Single-residue replacements in a nanobody designed against PhoU

The target is the phosphate-specific transport system accessory protein PhoU from Verrucomicrobiota.

Target sequence: MNPSRHILQDFDTGLESLRADVLMMASLTDRNLQNAMACLLDGNIELCAVAVADELEIDELEKKIDNDGVEILMRFQPVASDLRHVISTMKVSANLERIADQAVRVAQRARKLTMPSVAEDAHALGPMFMEATSLFRDSVRAFADEDVTLARSIKDRDREIDQINHDITDDFSEKMAVHPERITDYVNLIFIARHLERVGDHAKNIGEEAVYATEAEDIRHRRAEVPAEEPTS

Starting nanobody (VHH), numbered sequentially along the chain: QVQLVETGGGLVQPGGSLKLSCAASGSTIRAYDMGWYRQAPGKQRELVATMNGAIPKYSEDSVKGRFTISRDNAKNTVYLQMNSLKPEDTAVYYCNARNQLLPKYNYWGQGTQVTVSS

The two are predicted to dock like this:
């Protein structure tokens, strides 16, 4: 076998493995969010325990992706779009772990809810949970499919989650004033809303990485003064 | 690429039992909604049972209580335990792995024949 051809195969294999791992991590993170949602909204406490246990595997995948990414950078010294994809994949994995951590925190607080009347109030979080999940799924799809149009849409949609968080926090704060015996449960619900808002923030970060990996454009605070540069040809 | 291989089908008398297995390779089943579908002759493929995470869901009341879906993550395998089999359960049973997050990742096995007759 030609030694240069063998080296290129090893690099391609490394990139494919890294991509497979981050997509598997994203799928497990999505499952983790769904289990946390079922725990909160349906009272399925067993799914809370599943969410906590599954987060351990997500943590291991993040460590593996980080190690493999660094190994690719050290061994092959990729440039241009290949470098951006390795770096963006590692950053996406970090954001996925943070989303999974928020889902675990939701599950842990959901298990602390004690009063039946608060269970109906927890359903008010359903639309927010669905929106955060939808935003997360689209951010991963944008990264996986290199869909820059979808990726750019994430930032504005994250603002809707922020508004829902404000409205829910105000509503639960008013309910605490009327029902002071329920303060602990409403505090847990307010923190759950904040965890969901953080899921939106991390989904936004994944969308920004999708744009960077595909177009070499950093949109985190972007004005339109930096042209897209083609690194080759 | 996920590959799914069903086993455990066969000929059984009414009232009998079979346990179907779906062995997955190429990816972990933890990342997918796993399901069993069946297709009787001349009919469209229909859902029998799914496993969304740890939650089993069953089609119509006719299979609920008789069939149990389960999984073994260490063996990367999903199961369908079928009890009290009836002639109307005769079909080809297919394993499905579906990813709601990434809809293009939707995989089918080749199926295993289950025949229930006297």

All structures and changes in binding described here come from prediction rather than measurement.

Round 1 makes the replacement R30E in the binder's CDR1. The starting design cannot be placed reliably on the target, so Arg30 has no assignable contacts. The variant ranks better and becomes the parent, the design on which further replacements are made. Glu30 forms a backbone hydrogen bond to target Arg31, although it also lies near the similarly charged target Glu57. Removing a positive charge near Arg31 may therefore matter more than adding a negative one.

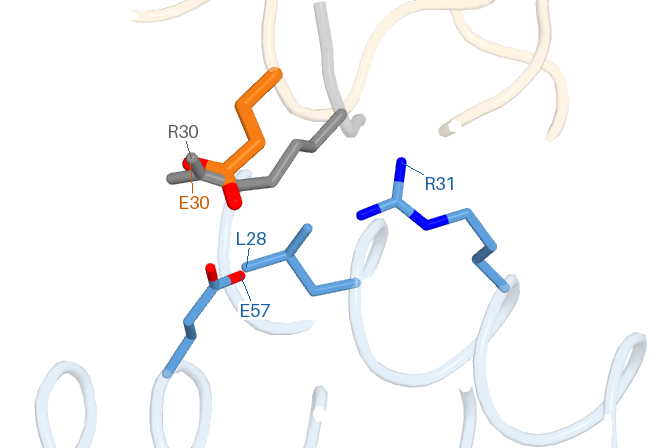
R30E with target Leu28, Arg31 and Glu57, showing the old side chain in gray, the new one in orange and target residues in blue. Dashes in these pictures mark polar contacts in a single prediction; the description keeps to bonds found in a majority of the models.

Round 2 tests Q100E in CDR3, where binder Gln100 only grazes target Arg141. The replacement is predicted to destabilize the complex severely, and the parent is kept. No reliable binding mode emerges for the variant. An acid might be expected to suit a nearby arginine, and the contacts do not explain why it fares so poorly.

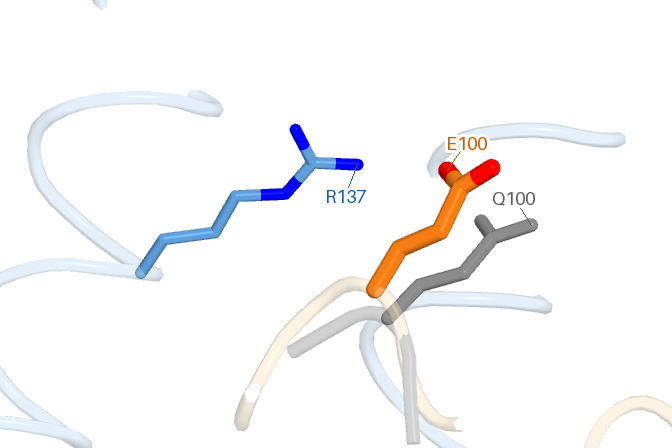
Q100E shown with target Arg137.

In round 3, I55V shortens a CDR2 side chain that rests against target Leu47. The variant ranks about level with the parent and is not carried forward. Val55, smaller by a methylene group, makes no persistent contact with the target. This suggests that the packing against Leu47 contributes little in this parent.

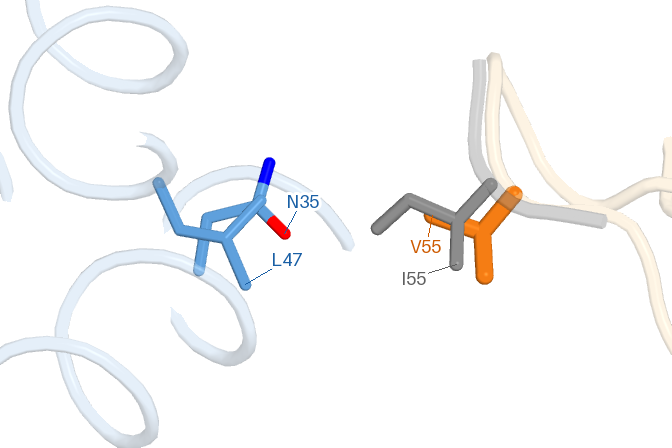
I55V shown with target Asn35 and Leu47.

Round 4 introduces Y105N in CDR3, where binder Tyr105 lightly brushes target Arg19 and Leu23. This design ranks worse, so Tyr105 stays. Asn105 has no lasting contact with PhoU. The large aromatic ring may cover the edge of the interface or support its own loop in a way that a small amide cannot.

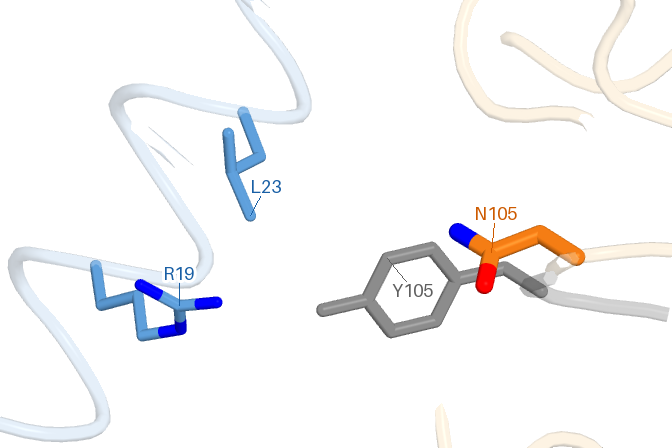
Y105N beside target Arg19 and Leu23.

Round 5 makes L101Y in CDR3. Binder Leu101 packs against target Ala26, Asp30, Arg137 and Val140 and has a backbone hydrogen bond to target Arg141. A large destabilization is predicted, and the parent stands. The Tyr101 variant cannot be positioned with confidence. Leucine appears to occupy a confined site among helical residues, which may not accommodate a flat ring with a polar tip.

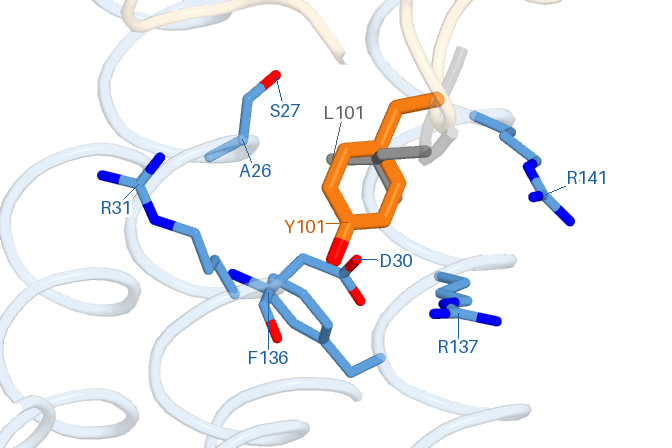
L101Y overlaid on the parent's pose, with target residues including Ala26, Asp30, Arg137 and Arg141.

Round 6 tests Y105L, again replacing the binder tyrosine that skims target Arg19 and Leu23. The replacement is predicted to destabilize the complex and is dropped. Like asparagine, leucine keeps no steady hold on the target. Because a polar and a nonpolar substitute both fall short, the reach or ring shape of tyrosine probably matters more than hydrophobicity alone.

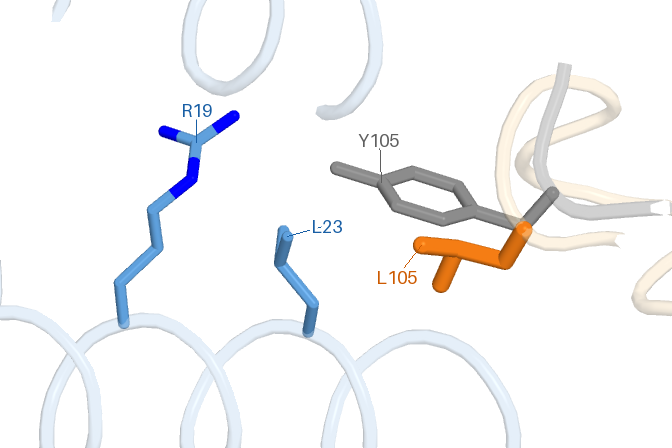
Y105L beside target Arg19 and Leu23.

In round 7, P103W changes a CDR3 proline that has only marginal contact with target Arg141. The variant ranks far worse, and Pro103 is retained. With tryptophan, the binder has no well-defined position on the target. Proline restricts the backbone and may hold the loop in shape, while the bulky indole could add a steric problem of its own.

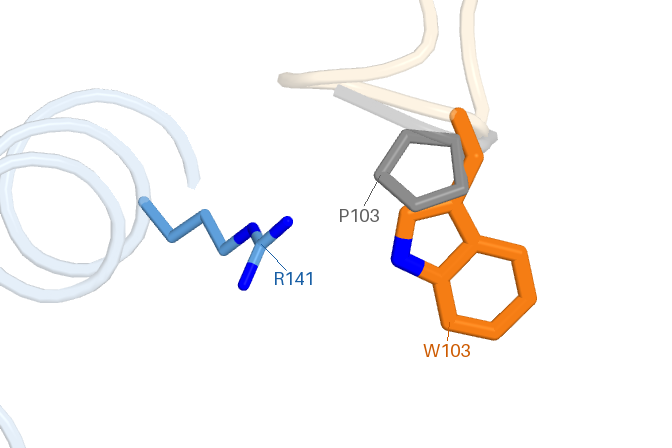
P103W shown with target Arg141.

Round 8 introduces G53T in CDR2, where binder Gly53 just reaches target Arg31. The complex is predicted to be much less stable, leaving the parent unchanged. The variant yields no dependable pose. Glycine needs little room and permits backbone angles that a beta-branched threonine disfavors, and either property could be important here.

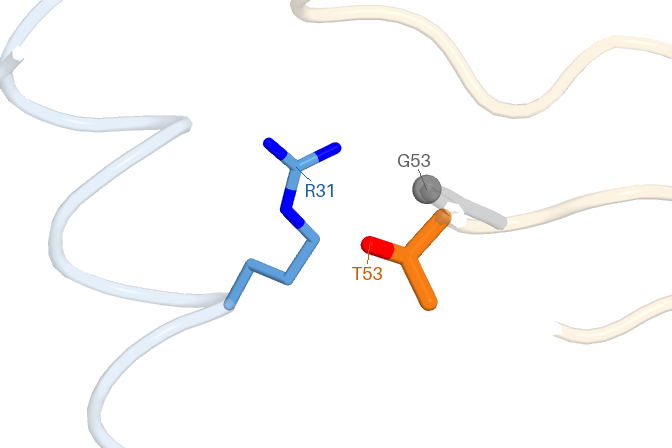
G53T overlaid on the parent's pose, with target Arg31.

Round 9 applies I55F to the binder isoleucine lying against target Leu47. This variant ranks far worse and is discarded. Its placement on PhoU is uncertain, so no contacts can be assigned to Phe55. Taken with the neutral result for valine, the outcome suggests that the position accepts a compact, beta-branched side chain but not a larger aromatic one.

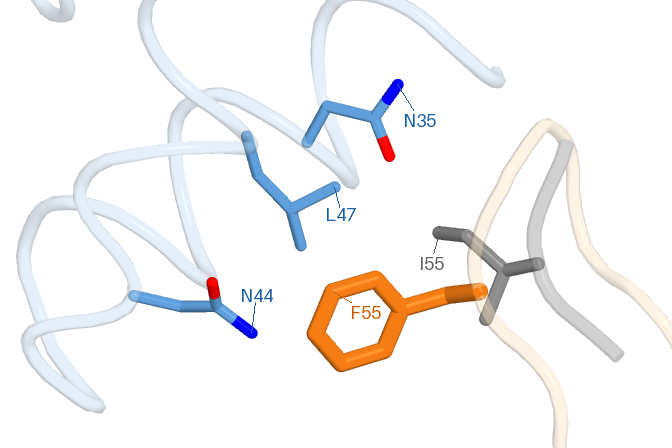
I55F shown with target Asn35, Asn44 and Leu47.

Round 10 tests L101M at the binder leucine seated among target Ala26, Asp30, Arg137, Val140 and Arg141. The replacement is predicted to destabilize the complex strongly, and Leu101 remains. No convincing binding mode is found. Methionine is hydrophobic and close to leucine in volume, but it is unbranched and more flexible, so the site seems to select for shape as well as size.

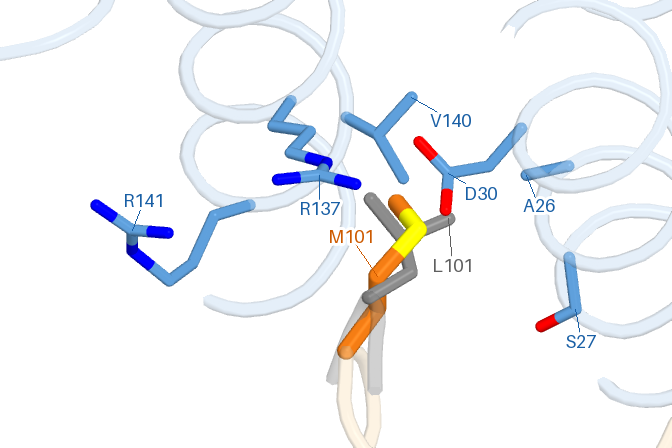
L101M among target Ala26, Ser27, Asp30, Arg137, Val140 and Arg141.

In round 11, L101F replaces the same leucine, with its packing on the target helices and its backbone hydrogen bond to target Arg141. The design ranks worse and is not kept. It too lacks a reliable pose, so contacts cannot explain why the penalty is smaller than for tyrosine or methionine. All three results are consistent with a site fitted to the branched aliphatic shape of leucine.

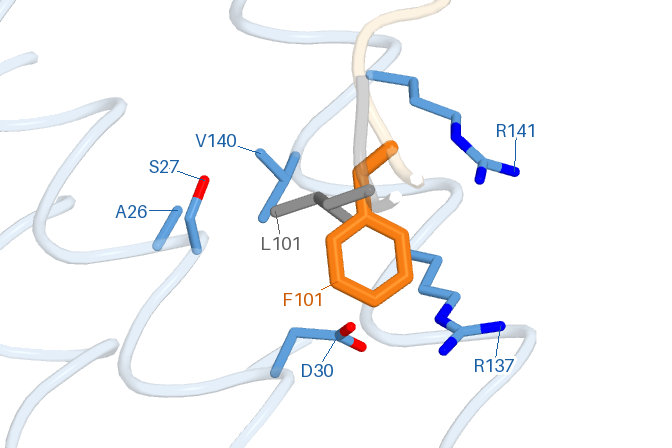
L101F overlaid on the parent's pose, with target Ala26, Ser27, Asp30, Arg137, Val140 and Arg141.

Round 12 makes P103Q at the binder proline that lightly touches target Arg141. The result ranks far below the parent, which is retained. The variant has no clear orientation on the target. A flexible polar residue and a bulky aromatic one are both costly here, which supports the inference that Pro103 serves mainly to shape CDR3.

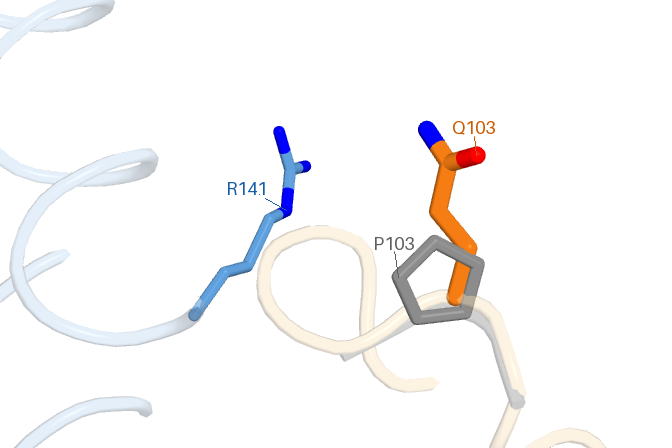
P103Q shown with target Arg141.

Round 13 introduces T28N in CDR1, where binder Thr28 makes glancing contact with target Met24. The replacement is predicted to stabilize the complex, and the variant, carrying R30E and T28N, becomes the parent. Asn28 now packs against Met24. Elsewhere, binder Asn52 gains a hydrogen bond to target Arg31, while binder Ala31 loses its packing against target Leu28. The benefit may come from the closer local fit together with a small resettling of the loops.

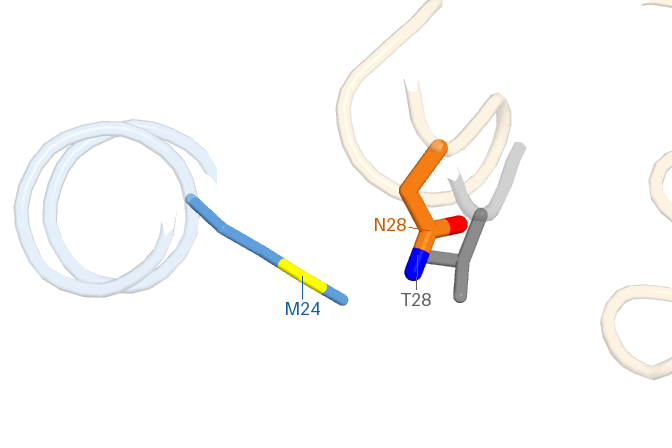
T28N beside target Met24.

Round 14 tests N52S in CDR2, replacing the binder asparagine that now hydrogen-bonds to target Arg31. The variant ranks worse, and Asn52 is kept. Ser52 scarcely reaches Arg31, and binder Glu30 no longer packs against target Leu28. Serine can also accept a hydrogen bond, but it is probably too short to meet the arginine as the amide does.

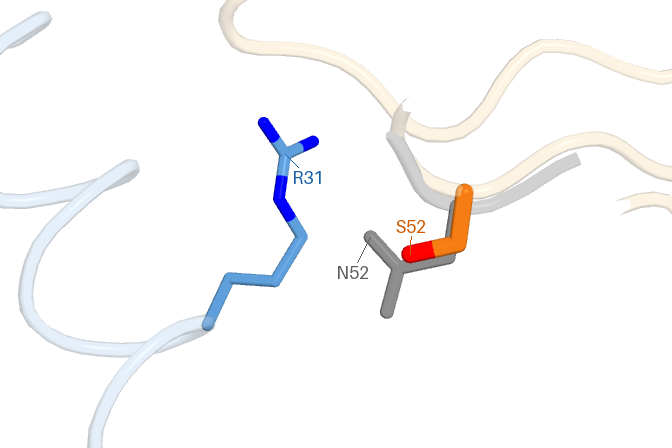
N52S beside target Arg31.

In round 15, L102F alters a CDR3 leucine that packs against target Leu23. A more stable complex is predicted, and L102F joins R30E and T28N in the parent. Phe102 keeps the Leu23 contact and extends to target Ala26, Val140, Arg141 and Ala144. Binder Glu30 loses its packing against target Leu28, and binder Gln100 loses a backbone hydrogen bond to Arg141. The ring's broader coverage of a mostly nonpolar patch appears to outweigh these losses.

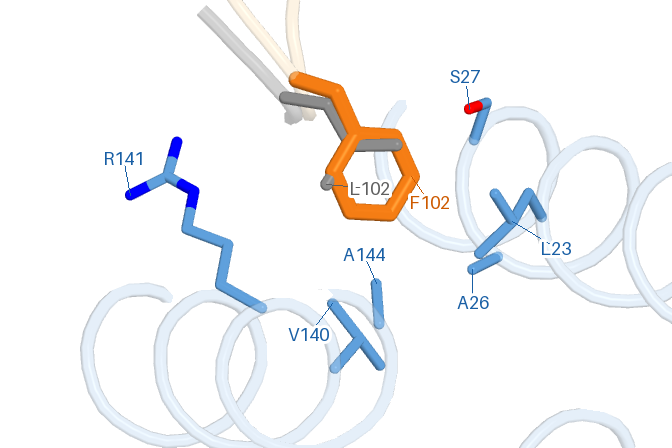
L102F among target Leu23, Ala26, Ser27, Val140, Arg141 and Ala144.

Round 16 makes A31G in CDR1. In the current parent, binder Ala31 sits against both Met24 and Leu28 of the target. The replacement is predicted to destabilize the complex and is set aside. Gly31 only brushes target Ser27, Leu28 and Arg31, and packing is also lost between binder Glu30 and target Met24 and between binder Leu101 and target Ser27. The alanine methyl group likely fills a small hydrophobic space, and glycine may also loosen the loop.

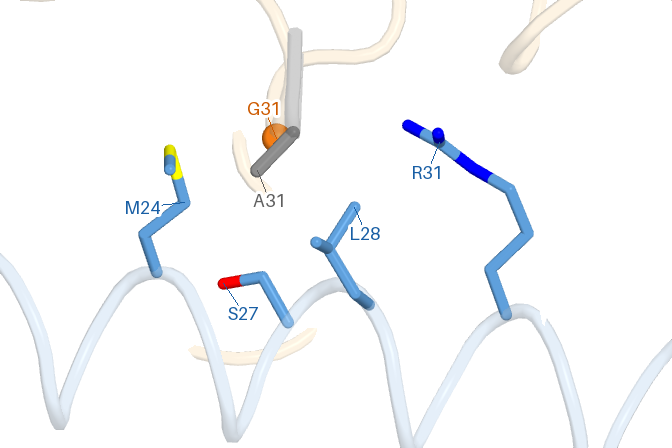
A31G shown with target Met24, Ser27, Leu28 and Arg31.

Round 17 tests I55V on the current parent, in which binder Ile55 still rests against target Leu47. The ranking is essentially unchanged, and isoleucine stays. This time Val55 packs against target Leu47 and Val50, and binder Asn52 gains packing against target Arg31. Valine is thus neutral whether it loses contacts or gains them, which suggests that this patch has little influence on predicted stability.

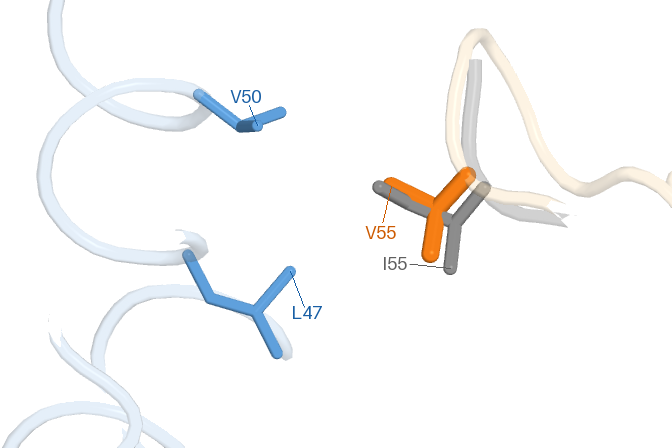
I55V shown with target Leu47 and Val50.

The best design overall is the parent established in round 15, with R30E, T28N and L102F. It ranks far better than the starting nanobody, and its interface is predicted with confidence.

Final sequence: QVQLVETGGGLVQPGGSLKLSCAASGSNIEAYDMGWYRQAPGKQRELVATMNGAIPKYSEDSVKGRFTISRDNAKNTVYLQMNSLKPEDTAVYYCNARNQLFPKYNYWGQGTQVTVSS

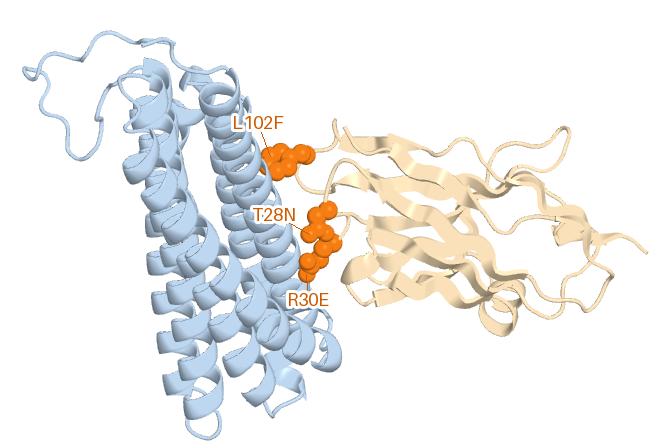
The whole final complex, with the target in pale blue, the binder in pale orange and the side chains that differ from the start as orange spheres.

On this helical surface of PhoU, the predictions favor a binder anchored by neighboring hydrophobic residues in CDR3. Leucine is preferred at binder position 101, where it packs against target Ala26, Ser27, Asp30, Arg137 and Val140 and forms a backbone hydrogen bond to Arg141. Position 102 benefits from an aromatic ring that spans the patch between target Leu23 and Ala144. Nearby, binder Asn99 hydrogen-bonds to target Ser27 and binder Lys104 forms a salt bridge with target Asp145, although no replacement tests either one.

In CDR1, the predictions favor Asn28 against target Met24, the methyl group of Ala31 against target Met24 and Leu28, and glutamate over arginine at position 30, near target Arg31. In CDR2, they favor an asparagine at position 52 over the shorter serine, even though its hydrogen bond is not among the final design's main contacts. Isoleucine and valine serve about equally at position 55.

The changes to avoid in the binder, according to the same predictions, are aromatic residues or methionine at 101, phenylalanine at 55, glutamate at 100 and glycine at 31. Gly53, Pro103 and Tyr105 are also best retained: they hardly touch the target, yet every replacement tried at these positions is predicted to weaken binding.